# Shaping a minibinder against a gamma-glutamylcyclotransferase

The target is a gamma-glutamylcyclotransferase from the bacterial family Arcobacteraceae. Its binding site combines helices, strands and loops, and is approached here by a 67-residue helical minibinder.

Target sequence: MYYFAYGSNMSSKRLNARIKAIKFANGKLLKHKLKFHKASKDGSGKCNAFETEDLNDFVLGVVYEIDKNNLNNLDIFEGKGHGYDRKEVEITLENMTKINAIIYYATKTDDSLLPYDWYLKHVLFGAKENELEENYINFIQEISSKEDLDKLREQKELKIYN

Starting binder: MTPEEFEEELREYTRNALEVGLASAKQFDDEDAIRAARRALANLDELDIEEMRAIARAILESLDFDV

Co-folded model of the target and the binder:
Amino acid sequence: MYYFAYGSNMSSKRLNARIKAIKFANGKLLKHKLKFHKASKDGSGKCNAFETEDLNDFVLGVVYEIDKNNLNNLDIFEGKGHGYDRKEVEITLENMTKINAIIYYATKTDDSLLPYDWYLKHVLFGAKENELEENYINFIQEISSKEDLDKLREQKELKIYN
Amino acid sequence: MTPEEFEEELREYTRNALEVGLASAKQFDDEDAIRAARRALANLDELDIEEMRAIARAILESLDFDV
């Protein structure tokens, strides 16, 4: 089955700590905007694919093939029922074919939130690793973020890139 | 769904939550959490419904979710 990652799970180093997944293709999700407004217990904003009605809105990401037997573990990792939920969506691939994939979308949001610097780094690393288009990478780089005062958390989050 | 089917689904959900909690504990080098998760996994087949609910809830409340 296919899973579309648009946040920190675009980083293969971060995803491999969570589940076994095989990159299938880069993809585009139409009628959605990338926002960093999912309310988190740590006071920061996390990624969401925010659904809109505008065909000019899109989210870029990575389609992974996953074993159907790992879906329950992925649901728990992604916080299904705890600020995220799962839906099936249509993804347009770079070769213009279309496939169905699951995504996780935020059910608790606050537009006043900012992501922590370390979370944005995960998303940027994944976007660059997968060679997403430069304009999209620049858009992510320009997202306002804030310092996490818990420096131990920041260090532990980023150690996978050392 | 029978009561037995519900208990087995809850046991499998609790196993999955413990595996996620263990992975998180390892990522953050939390040795106490690693030990607790491993012990609960080893004893999972002997836990009753209320114990499993308490464990799953505690793990999910301790996690901070992102995508």
């Amino acid at each position: 089955m296919y899973y579309f990652a648009y946040g920190s799970n675009m980083s293969s180093k971060r995803l491999n700590a969570r589940i076994k997944a095989i990159k299938f293709a880069n993809g585009k999700l139409l009628k959605h905007k990338l926002k960093f407004h999912k309310a988190s217990k740590d006071g920061s904003g996390k990624c969401n694919a925010f659904e809109t009605e505008d065909l000019n809105d899109f989210v870029l990401g990575v389609v992974y093939e996953i074993d159907k037997n790992n879906l329950n573990n992925l649901d728990i990792f992604e916080g299904k029922g705890h600020g995220y939920d799962r839906k099936e969506v249509e993804i347009t691939l770079e070769n213009m074919t279309k496939i169905n994939a699951i995504i996780y979308y935020a059910t608790k949001t606050d537009d006043s939130l900012l992501p922590y610097d370390w979370y944005l780094k995960h998303v940027l690393f994944g976007a660059k690793e997968n060679e997403l288009e430069e304009n999209y990478i620049n858009f992510i780089q320009e997202i306002s973020s804030k310092e996490d005062l818990d420096k131990l958390r920041e260090q532990k989050e980023l150690k996978i890139y050392n | 769904m029978t009561p037995e089917e519900f208990e087995e689904e809850l046991r499998e959900y609790t196993r999955n939550a413990l595996e996620v909690g263990l992975a998180s504990a390892k990522q953050f080098d939390d040795e106490d959490a690693i030990r607790a998760a491993r012990r609960a996994l080893a004893n999972l087949d002997e836990l009753d419904i209320e114990e499993m609910r308490a464990i799953a809830r505690a793990i999910l409340e301790s996690l901070d979710f992102d995508v």

All structures and outcomes here come from computation, and none from experiment. Each step mutates the parent, the best design so far, and is compared with it. Mutated residues are always the binder's, and the residues they touch are the target's.

## The tail and the first helix

Step 1 changes aspartate 64 to proline in the binder's C-terminal tail. The aspartate hydrogen-bonds to Ser40 and the backbone of Lys41 and Asp42, close to Asp42's negative charge. The result is a large predicted gain, and this design becomes the parent. Proline only grazes Arg18 and Ser40, so the benefit probably comes from stiffening the tail, removing the charge repulsion, or both.

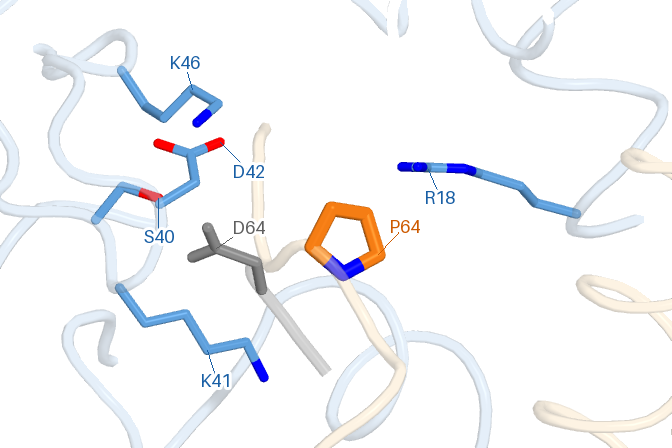
Aspartate 64 to proline near target Ser40, Lys41 and Asp42, with the old side chain gray, the new one orange and target residues blue. Throughout, dashed lines are the polar contacts of just the one model drawn; some don't hold up in repeat predictions, and the text doesn't count them.

Step 2 changes tyrosine 13 to tryptophan, glutamate 19 to leucine, valine 20 to methionine and valine 67 to serine. The first three, on helix 1, cover Asn73, Ile76 and Phe77, while valine 67 nestles among Tyr6, Cys47, Glu78 and Tyr84. The variant is expected to be a much weaker binder and is dropped. It cannot be placed reliably on the target, so there are no contacts to explain why.

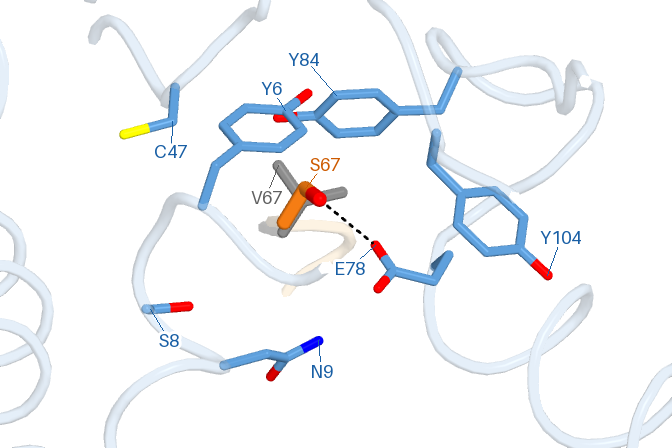
Valine 67 to serine among target Tyr6, Cys47, Glu78 and Tyr84.

Step 3 pairs glutamate 19 to methionine with aspartate 66 to valine. The glutamate hydrogen-bonds to Asn73, and the aspartate forms salt bridges with Arg14 and Arg18. Computed binding goes down sharply, and the parent stays. Methionine hardly reaches Asn73, and valine still lies against Lys46 and Tyr119 but cannot pair with the arginines. Leaving those charges unmatched is a likely cost, though either mutation could contribute.

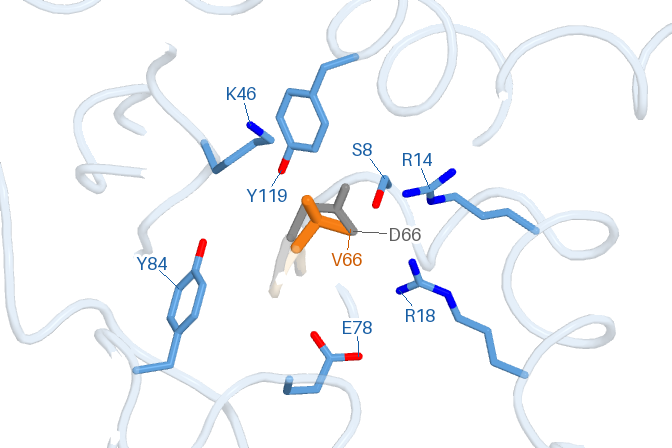
Aspartate 66 to valine near target Arg14, Arg18, Lys46 and Tyr119.

Step 4 changes proline 64 to tryptophan, replacing a residue that only skims Arg18 and Ser40. This is predicted to be highly damaging and is not kept. Tryptophan rests on Lys41 and Asp42, while binder Leu60 loses its backbone hydrogen bond to target Lys41. Since tryptophan is uncharged, the result suggests that proline contributes backbone shape beyond simply removing a charge.

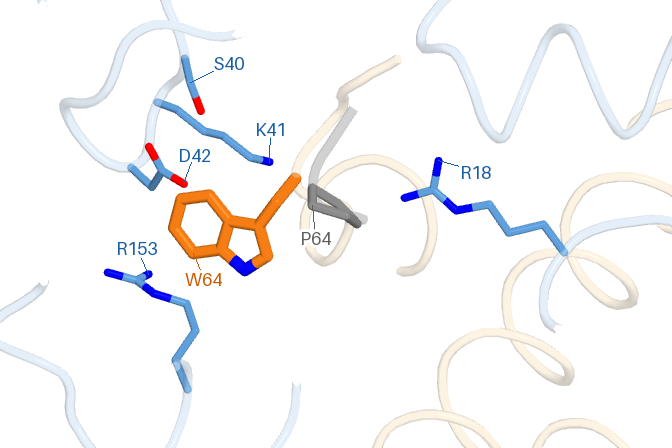
Proline 64 to tryptophan near target Ser40, Lys41 and Asp42.

Step 5 combines glutamine 27 to leucine, leucine 63 to alanine, proline 64 to glutamate and valine 67 to threonine. Glutamine 27 touches Ala17, leucine 63 contacts Lys41 and Ile76, proline 64 makes little contact, and valine 67 fills its pocket. A large predicted loss leaves the parent in place. The new leucine reaches Ile160 and threonine hydrogen-bonds to Glu78, but alanine gives up Ile76 and glutamate puts negative charge back beside Asp42. Those drawbacks, with the missing proline, may outweigh the additions.

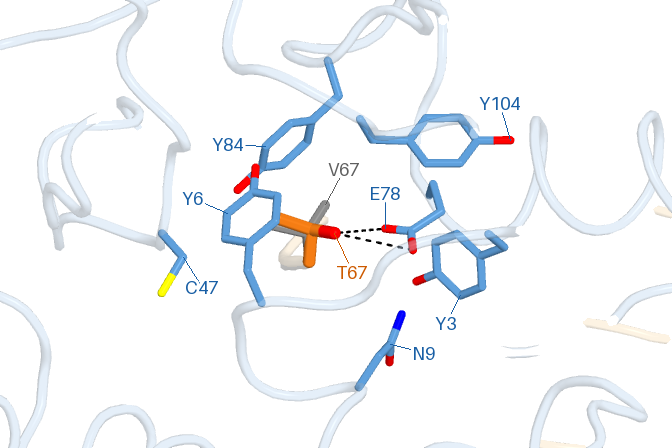
Valine 67 to threonine among target Tyr6, Cys47, Glu78 and Tyr84.

Step 6 changes asparagine 16 to valine, glutamine 27 to leucine, leucine 63 to asparagine and phenylalanine 65 to tyrosine. In order, the old residues touch Asn73; Ala17; Lys41 and Ile76; and Gly79 and His82. This is a far poorer predicted binder and is set aside. No dependable bound arrangement emerges, leaving the cause open.

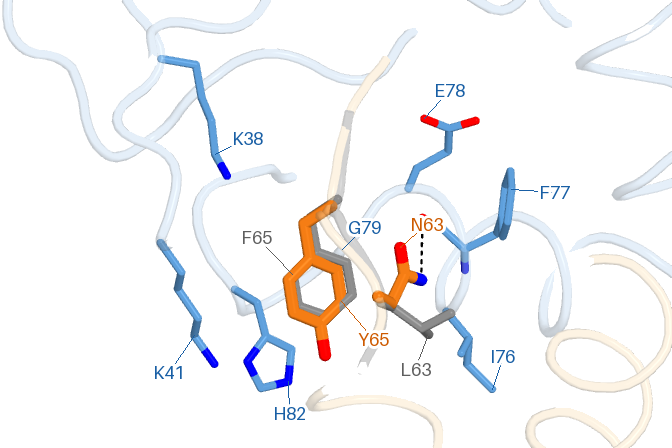
Phenylalanine 65 to tyrosine and leucine 63 to asparagine near target Lys41, Ile76, Gly79 and His82.

## Around the target's His82 and Tyr84

Step 7 changes phenylalanine 65 to aspartate and valine 67 to asparagine. The ring lies on Gly79 and His82, and the valine sits in the pocket lined by Tyr6 and Tyr84. Computed binding falls steeply, so neither is kept. Aspartate forms a salt bridge with Lys38 but sits near Asp42 and leaves Gly79 and His82. Asparagine hydrogen-bonds to Tyr6 and the backbone of Tyr104, yet no longer packs against Cys47 or Glu78. Polar groups must shed water to bind, which may be why these new bonds fail to repay the lost packing.

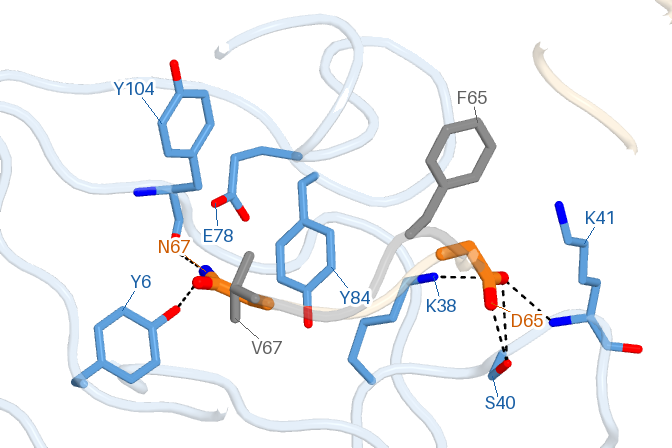
Valine 67 to asparagine and phenylalanine 65 to aspartate near target Tyr6, Lys38, Ser40 and Tyr84.

Step 8 makes phenylalanine 28 to isoleucine and leucine 60 to isoleucine. The phenylalanine, ending helix 1, covers Lys156 and Glu157; the leucine, on helix 3, touches His82 and bonds through its backbone to Lys41. The pair is predicted to be strongly damaging and is discarded. Only the contact between position 28 and Glu157 disappears, which explains little. Isoleucine branches close to the backbone and may fit these helical positions less comfortably.

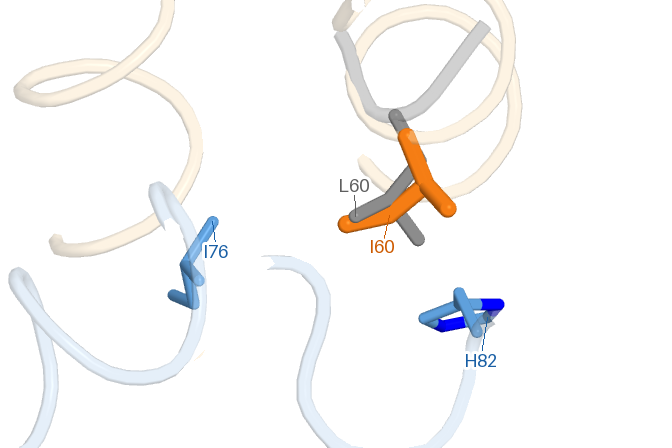
Leucine 60 to isoleucine near target Ile76 and His82.

Step 9 changes phenylalanine 65 to tryptophan, enlarging the ring on Gly79 and His82. It is expected to be a weaker binder, and the parent stands. Tryptophan keeps both contacts and adds hydrogen bonds with Lys38 and the backbone of Ile76, but binder Leu60 loses target Lys41 and His82. The larger ring may crowd its neighbor away.

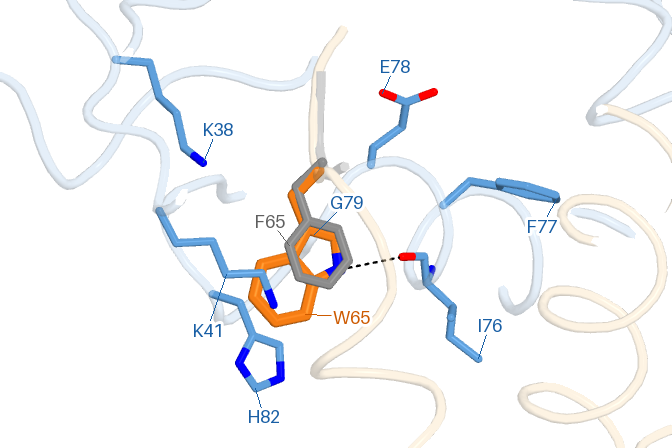
Phenylalanine 65 to tryptophan near target Ile76, Gly79 and His82.

Step 10 combines aspartate 29 to asparagine with phenylalanine 65 to tyrosine. The aspartate forms a salt bridge with Lys159, and the ring covers Gly79 and His82. The outcome is a predicted loss, and both are dropped. Neutral asparagine scarcely meets Lys159. Tyrosine keeps the ring contacts and adds a backbone bond to Lys38, but binder Leu60 again lets go of target Lys41 and His82. Either change could be responsible.

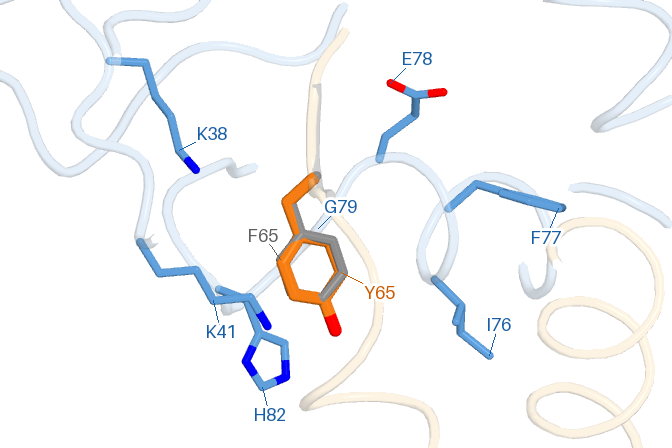
Phenylalanine 65 to tyrosine near target Lys38, Gly79 and His82.

## The target's C-terminal helix and the Tyr6 pocket

Step 11 changes glutamate 8 to arginine, serine 24 to glutamine, phenylalanine 28 to methionine and aspartate 48 to serine. Positions 8 and 48 have no lasting target contact, serine 24 brushes Phe77, and phenylalanine 28 covers Lys156 and Glu157. Computed binding goes up, and all four enter the parent. Methionine lies along Lys156 and gains a backbone hydrogen bond to it, while the others remain largely out of contact. A flexible side chain may settle better here, but the reduced negative charge on the binder could also matter.

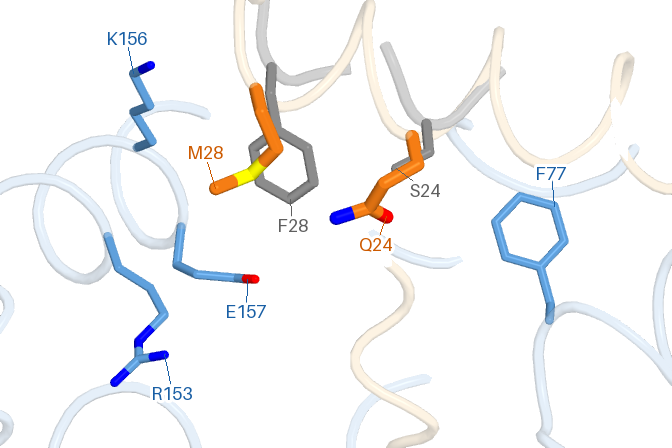
Phenylalanine 28 to methionine and serine 24 to glutamine near target Phe77, Lys156 and Glu157.

Step 12 trims valine 67 to alanine, where the valine touches Tyr6, Cys47, Glu78 and Tyr84. The result is a poorer predicted binder, which is not carried forward. Alanine keeps the backbone bond to Ser8 but packs only against Tyr84, probably leaving the pocket underfilled.

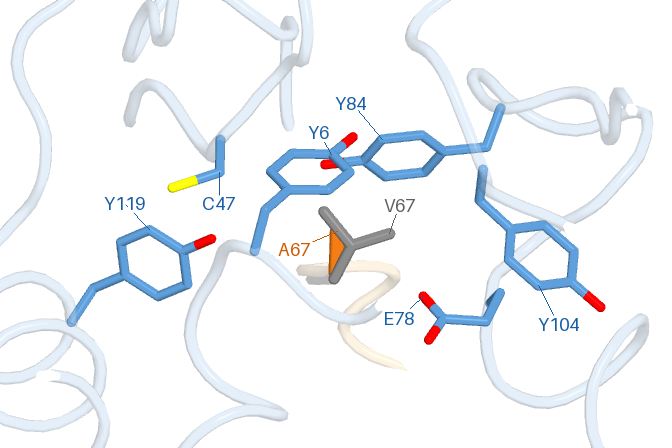
Valine 67 to alanine among target Tyr6, Cys47, Glu78 and Tyr84.

Step 13 pairs glutamine 27 to tyrosine with glutamate 61 to alanine. The glutamine touches Ala17, and the glutamate bonds to Lys41 through its backbone. The combination is predicted to be advantageous and becomes the parent. Tyrosine spans Ala17, Glu157 and Ile160 and hydrogen-bonds to Glu157, while alanine preserves the backbone bond. A ring with a polar tip suits this mixed surface and is the likelier contributor, although it is not tested alone.

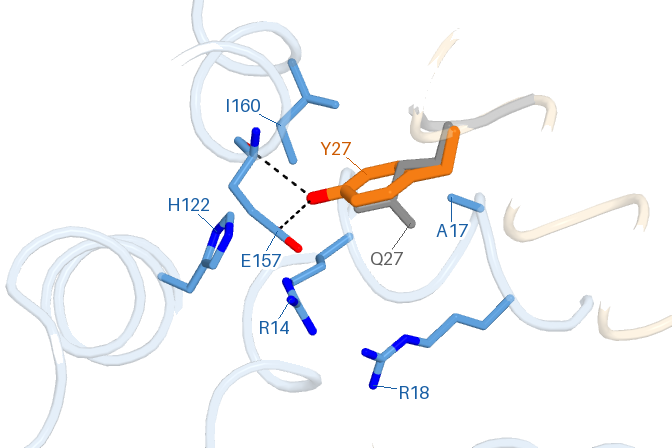
Glutamine 27 to tyrosine near target Ala17, Glu157 and Ile160.

## Along the target's Ile76 and Lys41

Step 14 changes asparagine 16 to isoleucine, leucine 60 to alanine, alanine 61 to arginine and proline 64 to lysine. Asparagine 16 touches Asn73, positions 60 and 61 bond to Lys41, leucine 60 also meets His82, and proline 64 makes only glancing contact. Computed binding drops a long way, and the parent is retained. Isoleucine spreads across Asn72, Asn73 and Ile76, and lysine pairs with Glu157. However, position 60 leaves His82, and binder positions 61 and 63 lose their bonds to target Lys41. The end of helix 3 and the tail probably sit less well.

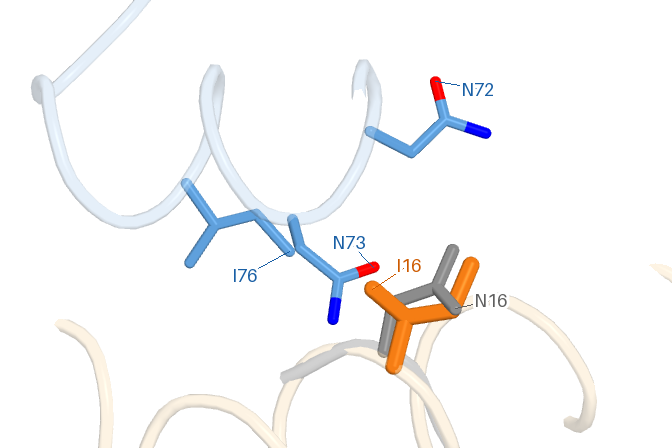
Asparagine 16 to isoleucine near target Asn72, Asn73 and Ile76.

Step 15 combines tyrosine 13 to lysine, tyrosine 27 to lysine, serine 62 to threonine and valine 67 to alanine. Tyrosine 13 rests on Ile76, tyrosine 27 spans Ala17, Glu157 and Ile160, serine 62 grazes Lys41, and valine 67 fills its pocket. The design is expected to be a much weaker binder and is abandoned. Its position on the target is too uncertain to read contacts, though removing several packing groups at once is a plausible cause.

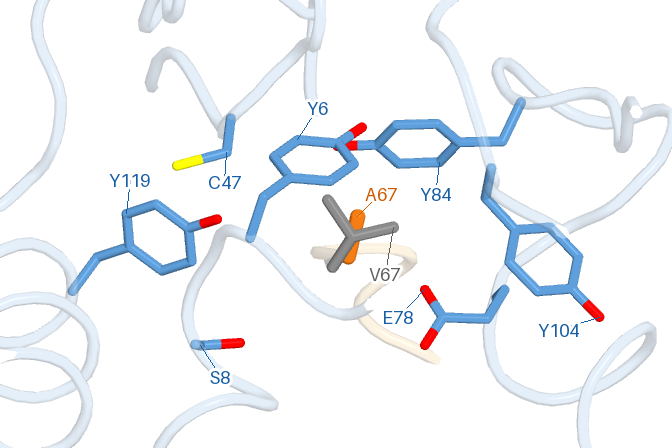
Valine 67 to alanine near target Tyr6, Ser8, Cys47 and Tyr84.

Step 16 makes phenylalanine 65 to tyrosine alone. In this parent, the phenylalanine touches Lys41, Gly79 and His82 and bonds through its backbone to Lys38. The mutation is predicted to be damaging and is not kept. Tyrosine retains these contacts and adds Glu78, but binder Leu60 comes off target His82, as in steps 9 and 10. Even an extra hydroxyl seems to disturb the shared packing.

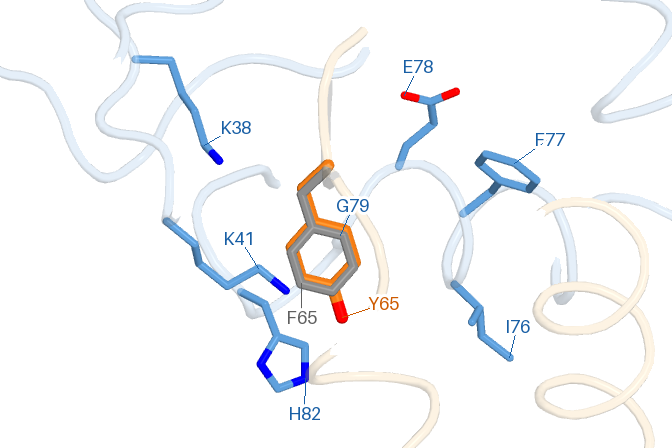
Phenylalanine 65 to tyrosine near target Lys41, Glu78, Gly79 and His82.

## The whole interface

The best design comes from step 13 and carries the mutations of steps 1, 11 and 13. It is a far better predicted binder than the starting design, and its interface is modelled with confidence.

Final binder: MTPEEFERELREYTRNALEVGLAQAKYMDDEDAIRAARRALANLDELSIEEMRAIARAILASLPFDV

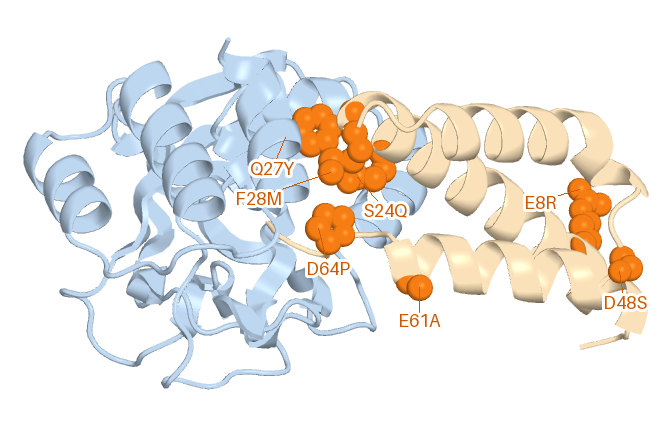
The final complex, with the target pale blue, the binder pale orange and side chains that differ from the start as orange spheres.

The predictions favor a tail with proline at 64, phenylalanine at 65 on target Gly79 and His82, aspartate at 66 facing target Arg14 and Arg18, and valine at 67 filling the pocket of target Tyr6, Cys47, Glu78 and Tyr84. Binder Leu60 and Leu63 support it against target His82 and Ile76, with nearby backbone bonds to target Lys41.

On helix 1, the favored design covers target Asn73, Ile76 and Phe77 with binder Tyr13, Asn16, Glu19, Val20 and Ala23. Binder Tyr27, Met28 and Asp29 bring a polar-tipped ring, a flexible nonpolar chain and a negative charge to the target's C-terminal helix. These preferences are less certain, because none is tested singly.

The predictions argue against replacing the proline at 64, enlarging the ring at 65, shrinking the side chain at 67, or placing acids beside target Asp42. They also disfavor designs that trade the tail's snug nonpolar packing for extra hydrogen bonds.